A two-helix minibinder against a PTS EIIA type-4 domain protein

The starting design was a 66-residue minibinder that laid two helices against a PTS EIIA type-4 domain-containing protein from Erysipelotrichales. All structures and binding outcomes here were computed, and none was measured.

Target sequence: MRRLVIASHERMAEGVKNTLDFITNSSFSVYAVNAYTTQIPLENQLQSVFEEFETEDEIVILTDMLTGSVNQACIPYRNDHVFLMTGFNIPAALEILLYPQDKKLSEKELLRIVETARAQLQLVVSTEELEDE

Starting binder: DPEDVEELALIIHAAKVLFGLIAENLEKDASKEQIAKGKRQARFPTGFIKTRLQLLAEKIKRKAQQ

Here is the predicted structure of the unmutated complex.
């Protein structure tokens, strides 16, 4: 089963999870880790989430920032079925969830998802209709 | 180009999944509240898919200029 773990400083992860659940009618397995919002150490929060997973699950971890303790805490979880992506946006998260469930995620496909998602980070300089009319 | 065809297939798959999930709120016995929710949810997939198709078209156009 494919699982998405969102880990952030503060409650950003919870907001992203709520947004994805709304868009997808709560149809996918999405977990939020809100680091530094309680007395529970981040490493223990991550351990509790990963204890719910099966060994055959595909896991993608999305972290808020490339440099920081949240991303550092997630690095040791990486293996052949656990992937780590940082600095994500909503399009990146959706691409992962919507990638065909009967296909295995790979580093190659995740790199393709990164490039597509980066293209959607744009400064809006005109209305979107003006470019194509 | 086979990679562009595969990307189009993934976009089409994503559209099918998203609209399928929202369509559950439009079943024959759906309440007025469920229908209103489905309409609000449906506005997002349209924009997402349009954007993905535009990005793919721009990539193909750039390749053709070589």
């Amino acid at each position: 089963m494919r699982r998405l773990v969102i880990a952030s400083h503060e409650r950003m992860a919870e907001g992203v999870k709520n947004t994805l659940d709304f868009i997808t009618n709560s149809s996918f397995s999405v977990y939020a880790v809100n680091a530094y919002t309680t007395q529970i150490p981040l490493e223990n929060q991550l351990q509790s989430v990963f204890e719910e997973f099966e060994t055959e699950d595909e896991i993608v971890i999305l972290t808020d920032m490339l440099t920081g303790s949240v991303n550092q805490a997630c690095i040791p979880y990486r293996n052949d079925h656990v992937f780590l992506m940082t600095g994500f946006n909503i399009p990146a998260a959706l691409e992962i969830l919507l990638y065909p469930q009967d296909k295995k995620l790979s580093e190659k496909e995740l790199l393709r998802i990164v490039e597509t998602a980066r293209a959607q980070l744009q400064l809006v300089v005109s209305t979107e209709e003006l470019e194509d009319e | 180009d086979p990679e562009d065809v595969e990307e189009l297939a993934l976009i089409i798959h994503a559209a099918k999944v998203l609209f399928g999930l929202i369509a559950e709120n439009l079943e024959k016995d759906a309440s007025k509240e469920q229908i209103a929710k489905g309409k609000r949810q449906a506005r997002f997939p349209t924009g997402f898919i349009k954007t993905r198709l535009q990005l793919l078209a721009e990539k193909i156009k750039r390749k053709a200029q070589q």

The binder's first helix covered target L98, Y99 and P100 and reached the loop around target N25. Its second ran from target F22 and I23, across P91, L94 and E95, to A119 and Q120, with binder R52 forming a salt bridge to target E95. Each trial altered the best binder so far, called the baseline.

Trial 1 changed A to S at position 14, which rested on target L98, and Q to A at position 34, which had no steady contact. The pair was predicted to bind better and became the baseline. Binder S14 stayed on target L98 and binder F48 now reached it too, while binder Q41 lost target F22. These mixed shifts did not explain the gain.

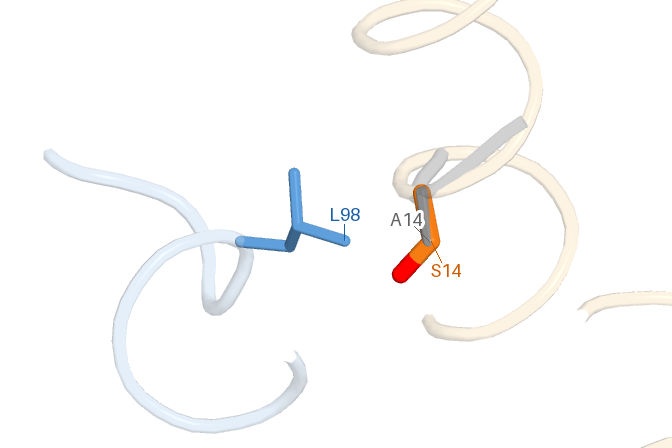
A to S at position 14 beside target L98, with the old side chain gray, the new one orange and target residues blue. Throughout, dashed lines are the polar contacts of just the one model drawn; the text follows the consensus of the predictions, so the two can differ.

Trial 2 changed P to S at position 45, which had no stable contact. This made the modelled binder much stickier, and it was kept. Serine only grazed target I23, but binder K37 and Q41 settled onto target F22, outweighing, it seemed, salt bridges lost elsewhere. Proline lacks the backbone hydrogen a helix needs, so removing it probably let the second helix sit better.

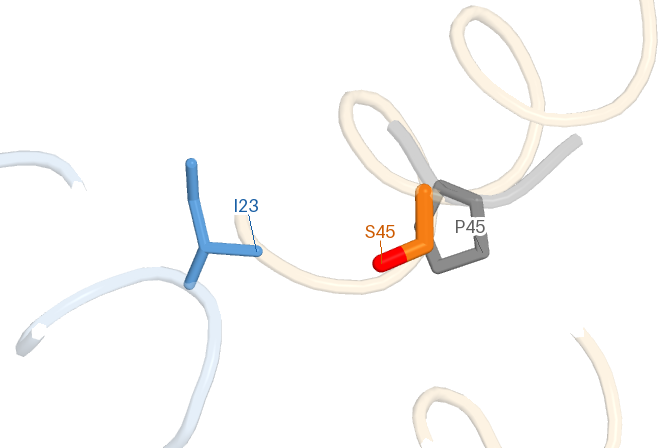
P to S at position 45, with target I23.

Trial 3 changed L to H at position 21, which lay against target T24 and S27, and S to Y at position 45, beside target I23. The predicted effect was strongly unfavorable. Histidine hydrogen-bonded to target T24 and S27, and tyrosine to the backbone of target I23, but binder Q41 lost its bond to target N25. The new rings may have crowded this loop.

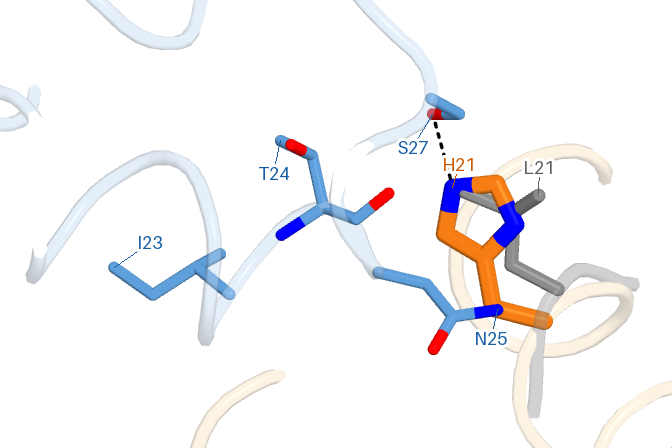
L to H at position 21, with target I23, T24, N25 and S27.

Trial 4 changed E to A at position 3, L to M at 21, Q to L at 41 and L to A at 55. The old residues had, respectively, brushed target K108 and R112, lain along the target's N25 loop, hydrogen-bonded to target F22 and N25, and covered target A119 and Q120. Binding would probably be compromised by this set. Binder M21 and L41 still packed but made no hydrogen bonds, and neither alanine held a contact. Any of those losses could have mattered.

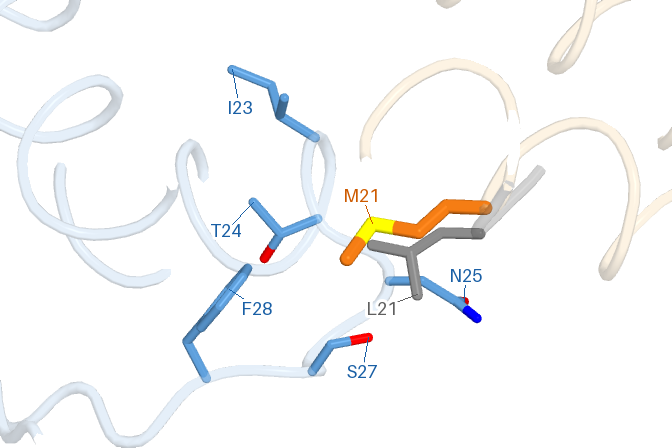
L to M at position 21, with target I23, T24, N25, S27 and F28.

Trial 5 changed L to S at position 10, which sat on target Y99 and P100, and T to V at position 46, which had no lasting contact. Predicted affinity turned out far lower. Neither new residue engaged the target, so the likelier cause was that small, polar serine left a hydrophobic patch uncovered.

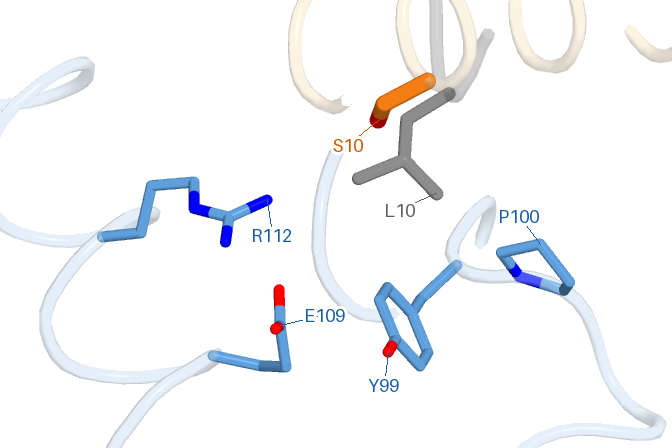
L to S at position 10, with target Y99, P100, E109 and R112.

Trial 6 changed H to F at position 13, N to P at 25, F to Y at 44 and F to A at 48. Binder H13 had hydrogen-bonded to the backbone of target L98, and binder N25 had skimmed the target's own N25. Binder F44 had touched target I23 and L94, and F48 target P91, L94, E95 and L98. The variant was predicted to be far worse than the baseline, and it could not be placed reliably on the target. Losing the central ring and putting proline in a helix were both plausible causes.

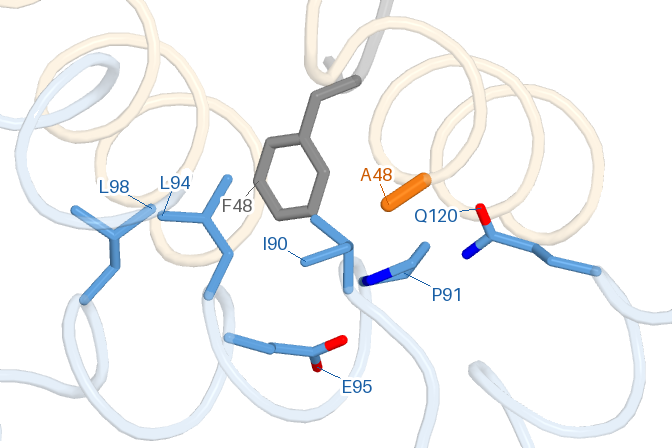
F to A at position 48, overlaid on the earlier pose, with target I90, P91, L94, E95, L98 and Q120.

Trial 7 changed N to Q at position 25, which lightly touched target N25. The modelled binder was about as sticky as before, and the baseline stood. The longer amide packed against target N25, but this contact apparently added little.

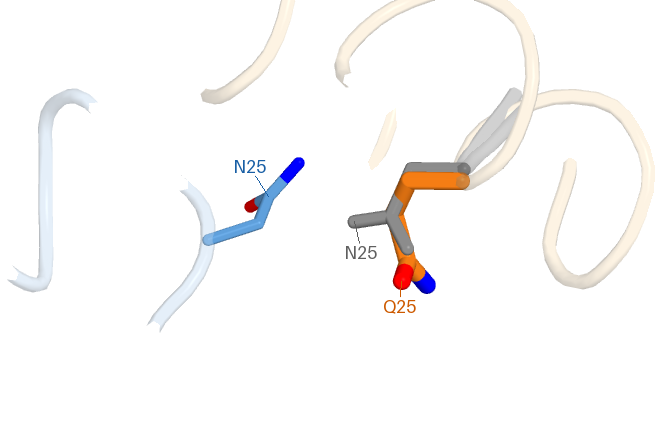
N to Q at binder position 25, with target N25.

Trial 8 changed E to Q at position 3, L to F at 10, I to K at 22 and T to I at 51. Binder E3 had grazed target K108 and R112, and I22 target N25, while L10 lay on target Y99 and P100, and T51 on target Q120. The combination was computed to be very unfavorable. Binder F10 spread onto target E95 and L98, and the others changed their contacts little. The ring may have been too bulky, though it was not tested alone.

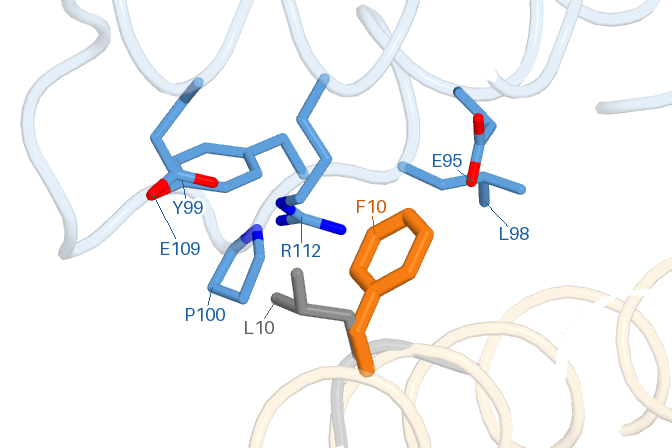
L to F at position 10, with target E95, L98, Y99, P100, E109 and R112.

Trial 9 changed K to T at position 37, which leaned on target F22, and F to K at position 48, in the patch around target L94. Binding was expected to suffer badly, and no trustworthy pose emerged. Burying a lysine on this largely nonpolar surface would probably be costly, even near target E95.

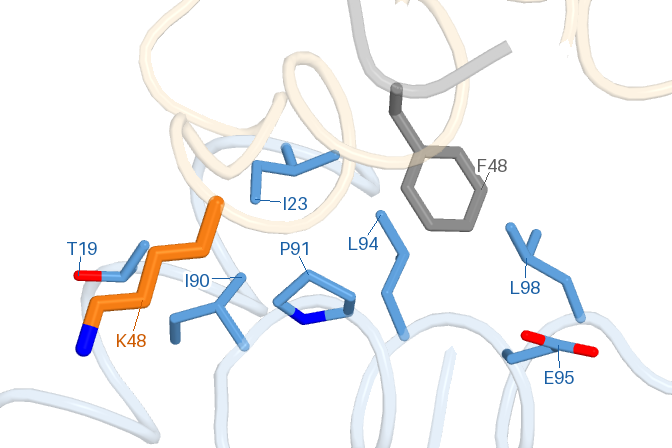
F to K at position 48, overlaid on the earlier pose, with target T19, I23, I90, P91, L94, E95 and L98.

Trial 10 changed L to Y at position 18 and F to Y at position 48, both of which touched target L98. Computed affinity fell sharply. Binder Y18 reached target I23 as well, but Y48 lacked the old contacts with target P91 and E95, and binder L21 and Q41 lost their hydrogen bonds to target N25. The larger, more polar side chains may have shifted the binder.

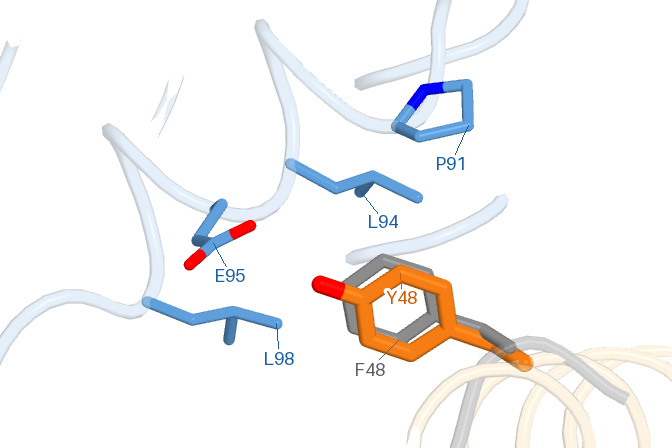
F to Y at position 48, with target P91, L94, E95 and L98.

Trial 11 changed S to Q at position 14, K to V at 37, R to P at 43 and F to Y at 44. Binder S14 had rested on target L98, K37 on target F22, and F44 on target I23 and L94, while R43 brushed target E133. The prediction was far worse than the baseline. Binder Q14 hydrogen-bonded to target E95 and Y44 reached target I90, but V37 scarcely met target F22 and binder L10 left target Y99. Proline within the helix was one likely culprit.

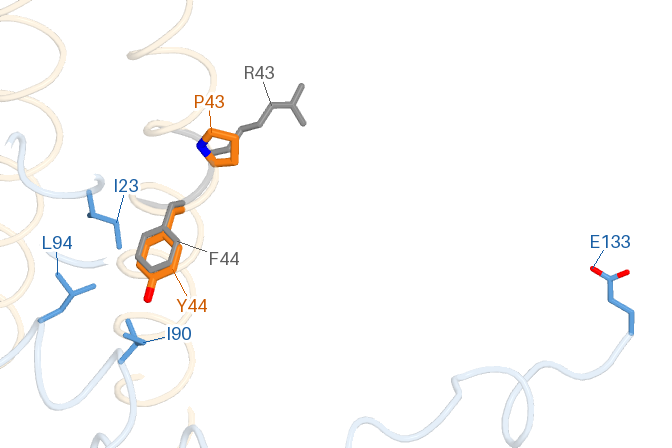
F to Y at position 44 and R to P at 43, with target I23, I90, L94 and E133.

Trial 12 changed E to D at position 7 and N to Q at position 25, which had faint contacts with target T116 and N25, respectively. Predicted stickiness barely moved, and neither was kept. Binder D7 formed a salt bridge with target R112, and Q25 again packed on target N25. An exposed ion pair competes with water, which may explain its small worth.

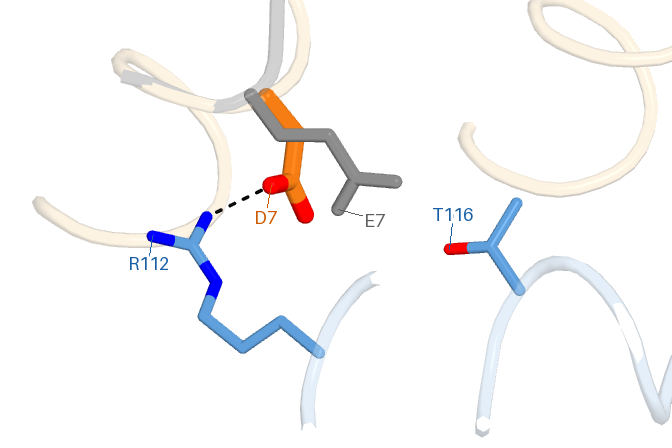
E to D at position 7, with target R112 and T116.

Trial 13 changed E to P at position 7, which just reached target T116. It had essentially no predicted effect and was not kept. Proline made no steady contact, and was perhaps tolerated because it lay near the start of the helix.

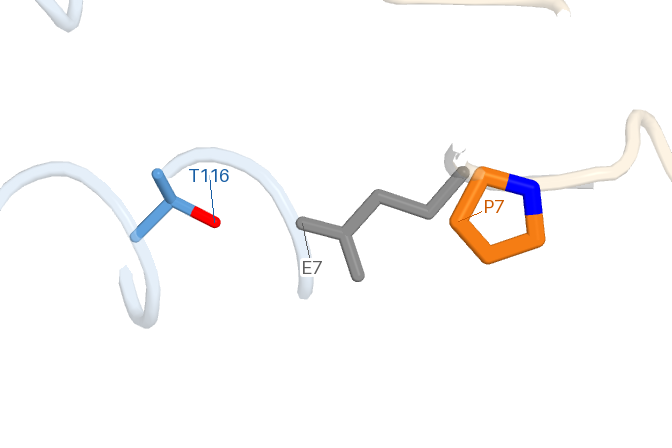
E to P at position 7, with target T116.

Trial 14 changed L to M at position 10, on target Y99 and P100. Binding would probably be weakened. Methionine kept both partners and added target K103, so lost contact was not the reason. Compact, branched leucine may simply have fitted better than a flexible chain.

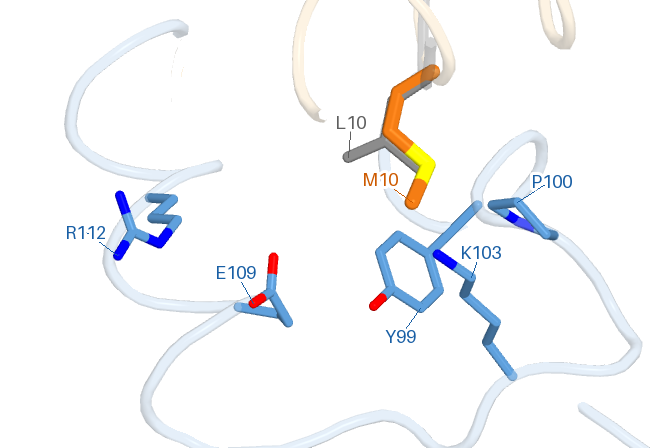
L to M at position 10, with target Y99, P100, K103, E109 and R112.

Trial 15 changed N to Q at position 25, E to K at 27, R to A at 43 and F to V at 44. Binder N25 and R43 had skimmed target N25 and E133, respectively, E27 had no steady partner, and F44 lay on target I23 and L94. Predicted affinity came out higher, and all four replacements entered the baseline. Binder V44 touched only target I23, Q25 packed on target N25, and K27 and A43 held no contact. Glutamine alone had been neutral, which pointed to the others without separating them.

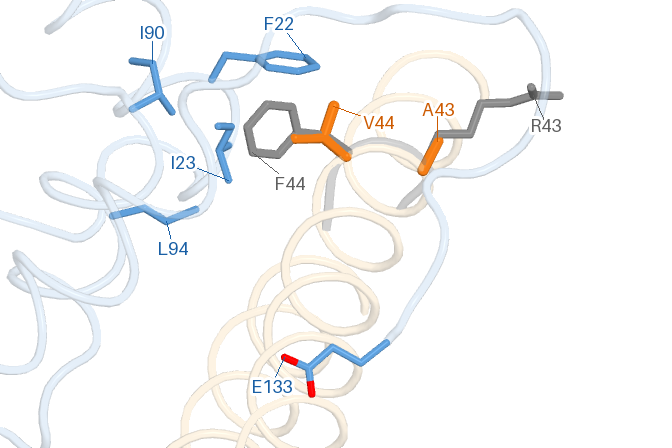
F to V at position 44 and R to A at 43, with target F22, I23, I90, L94 and E133.

Trial 16 changed E to N at position 3, V to A at 17, Q to L at 54 and L to E at 55. Binder E3 had brushed target K108 and R112, and Q54 target E129, while V17 covered target L98, and L55 target A119 and Q120. The modelled result was far worse. Binder N3, A17 and E55 only grazed the target, and L54 had no steady contact. Thinner hydrophobic packing at positions 17 and 55 was the likely cost.

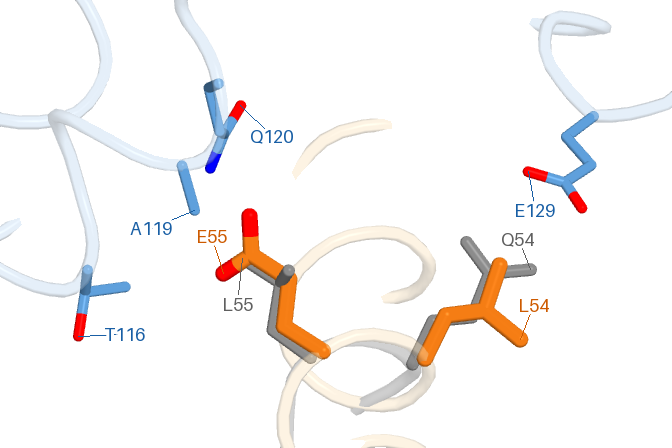
L to E at position 55 and Q to L at 54, with target T116, A119, Q120 and E129.

Trial 17 changed F to H at position 48, which spanned target P91, L94, E95 and L98. The binder became less sticky in the prediction. Histidine gained a hydrogen bond to target E95 but no longer reached L98, suggesting that nonpolar coverage was worth more here than a polar bond.

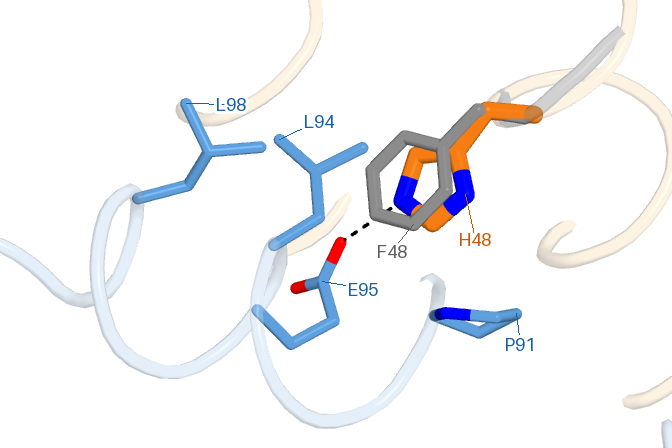
F to H at position 48, with target P91, L94, E95 and L98.

Trial 18 changed K to P at position 61 and R to W at position 62, neither in steady contact with the target. The predicted effect was unfavorable. The new residues also stayed clear, so direct contacts offered no explanation, though proline may have disturbed the end of the helix.

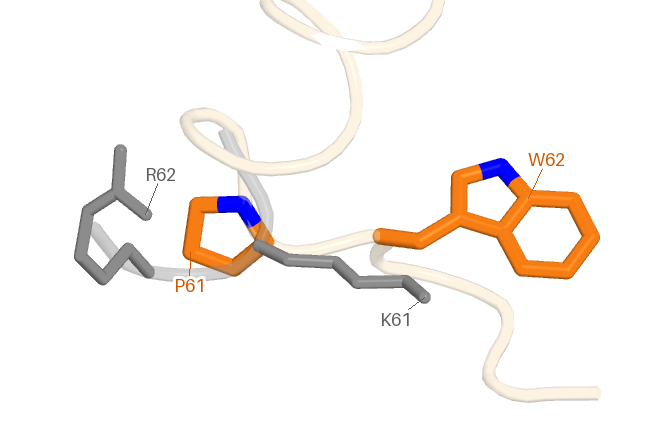
R to W at position 62 and K to P at 61, with the old binder overlaid on the new pose and no target residue near enough to draw.

The best design was that of trial 15, with a confidently modelled interface and far better predicted binding than the start. It carried S14, Q25, K27, A34, A43, V44 and S45.

Final binder: DPEDVEELALIIHSAKVLFGLIAEQLKKDASKEAIAKGKRQAAVSTGFIKTRLQLLAEKIKRKAQQ

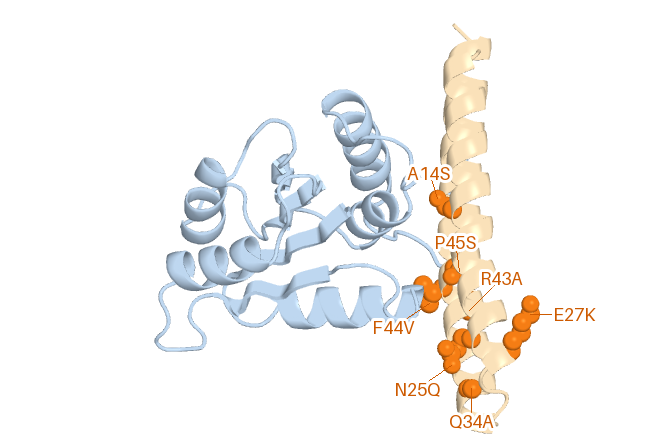
The final complex, with the target pale blue, the binder pale orange and side chains differing from the start as orange spheres.

The predictions favored nonpolar coverage of the target from P91 to P100. The clearest preferences were phenylalanine at binder position 48 and leucine at 10, each supported by a single replacement. Binder V17 and L18 on target L98, and L55 on target A119 and Q120, also appeared worth keeping, although they were changed only in groups. The same held for binder L21, K37 and Q41 around target F22 to S27, where glutamine supplied hydrogen bonds. Small residues served at binder positions 14, 44 and 45. Binder H13 bonded to the backbone of target L98, and the salt bridge from binder R52 to target E95 remained but was never tested.

The predictions argued against proline well inside a helix, polar or charged residues on the hydrophobic patches, and added aromatic bulk at the interface. Extra hydrogen bonds and peripheral salt bridges did not by themselves signal stronger predicted binding.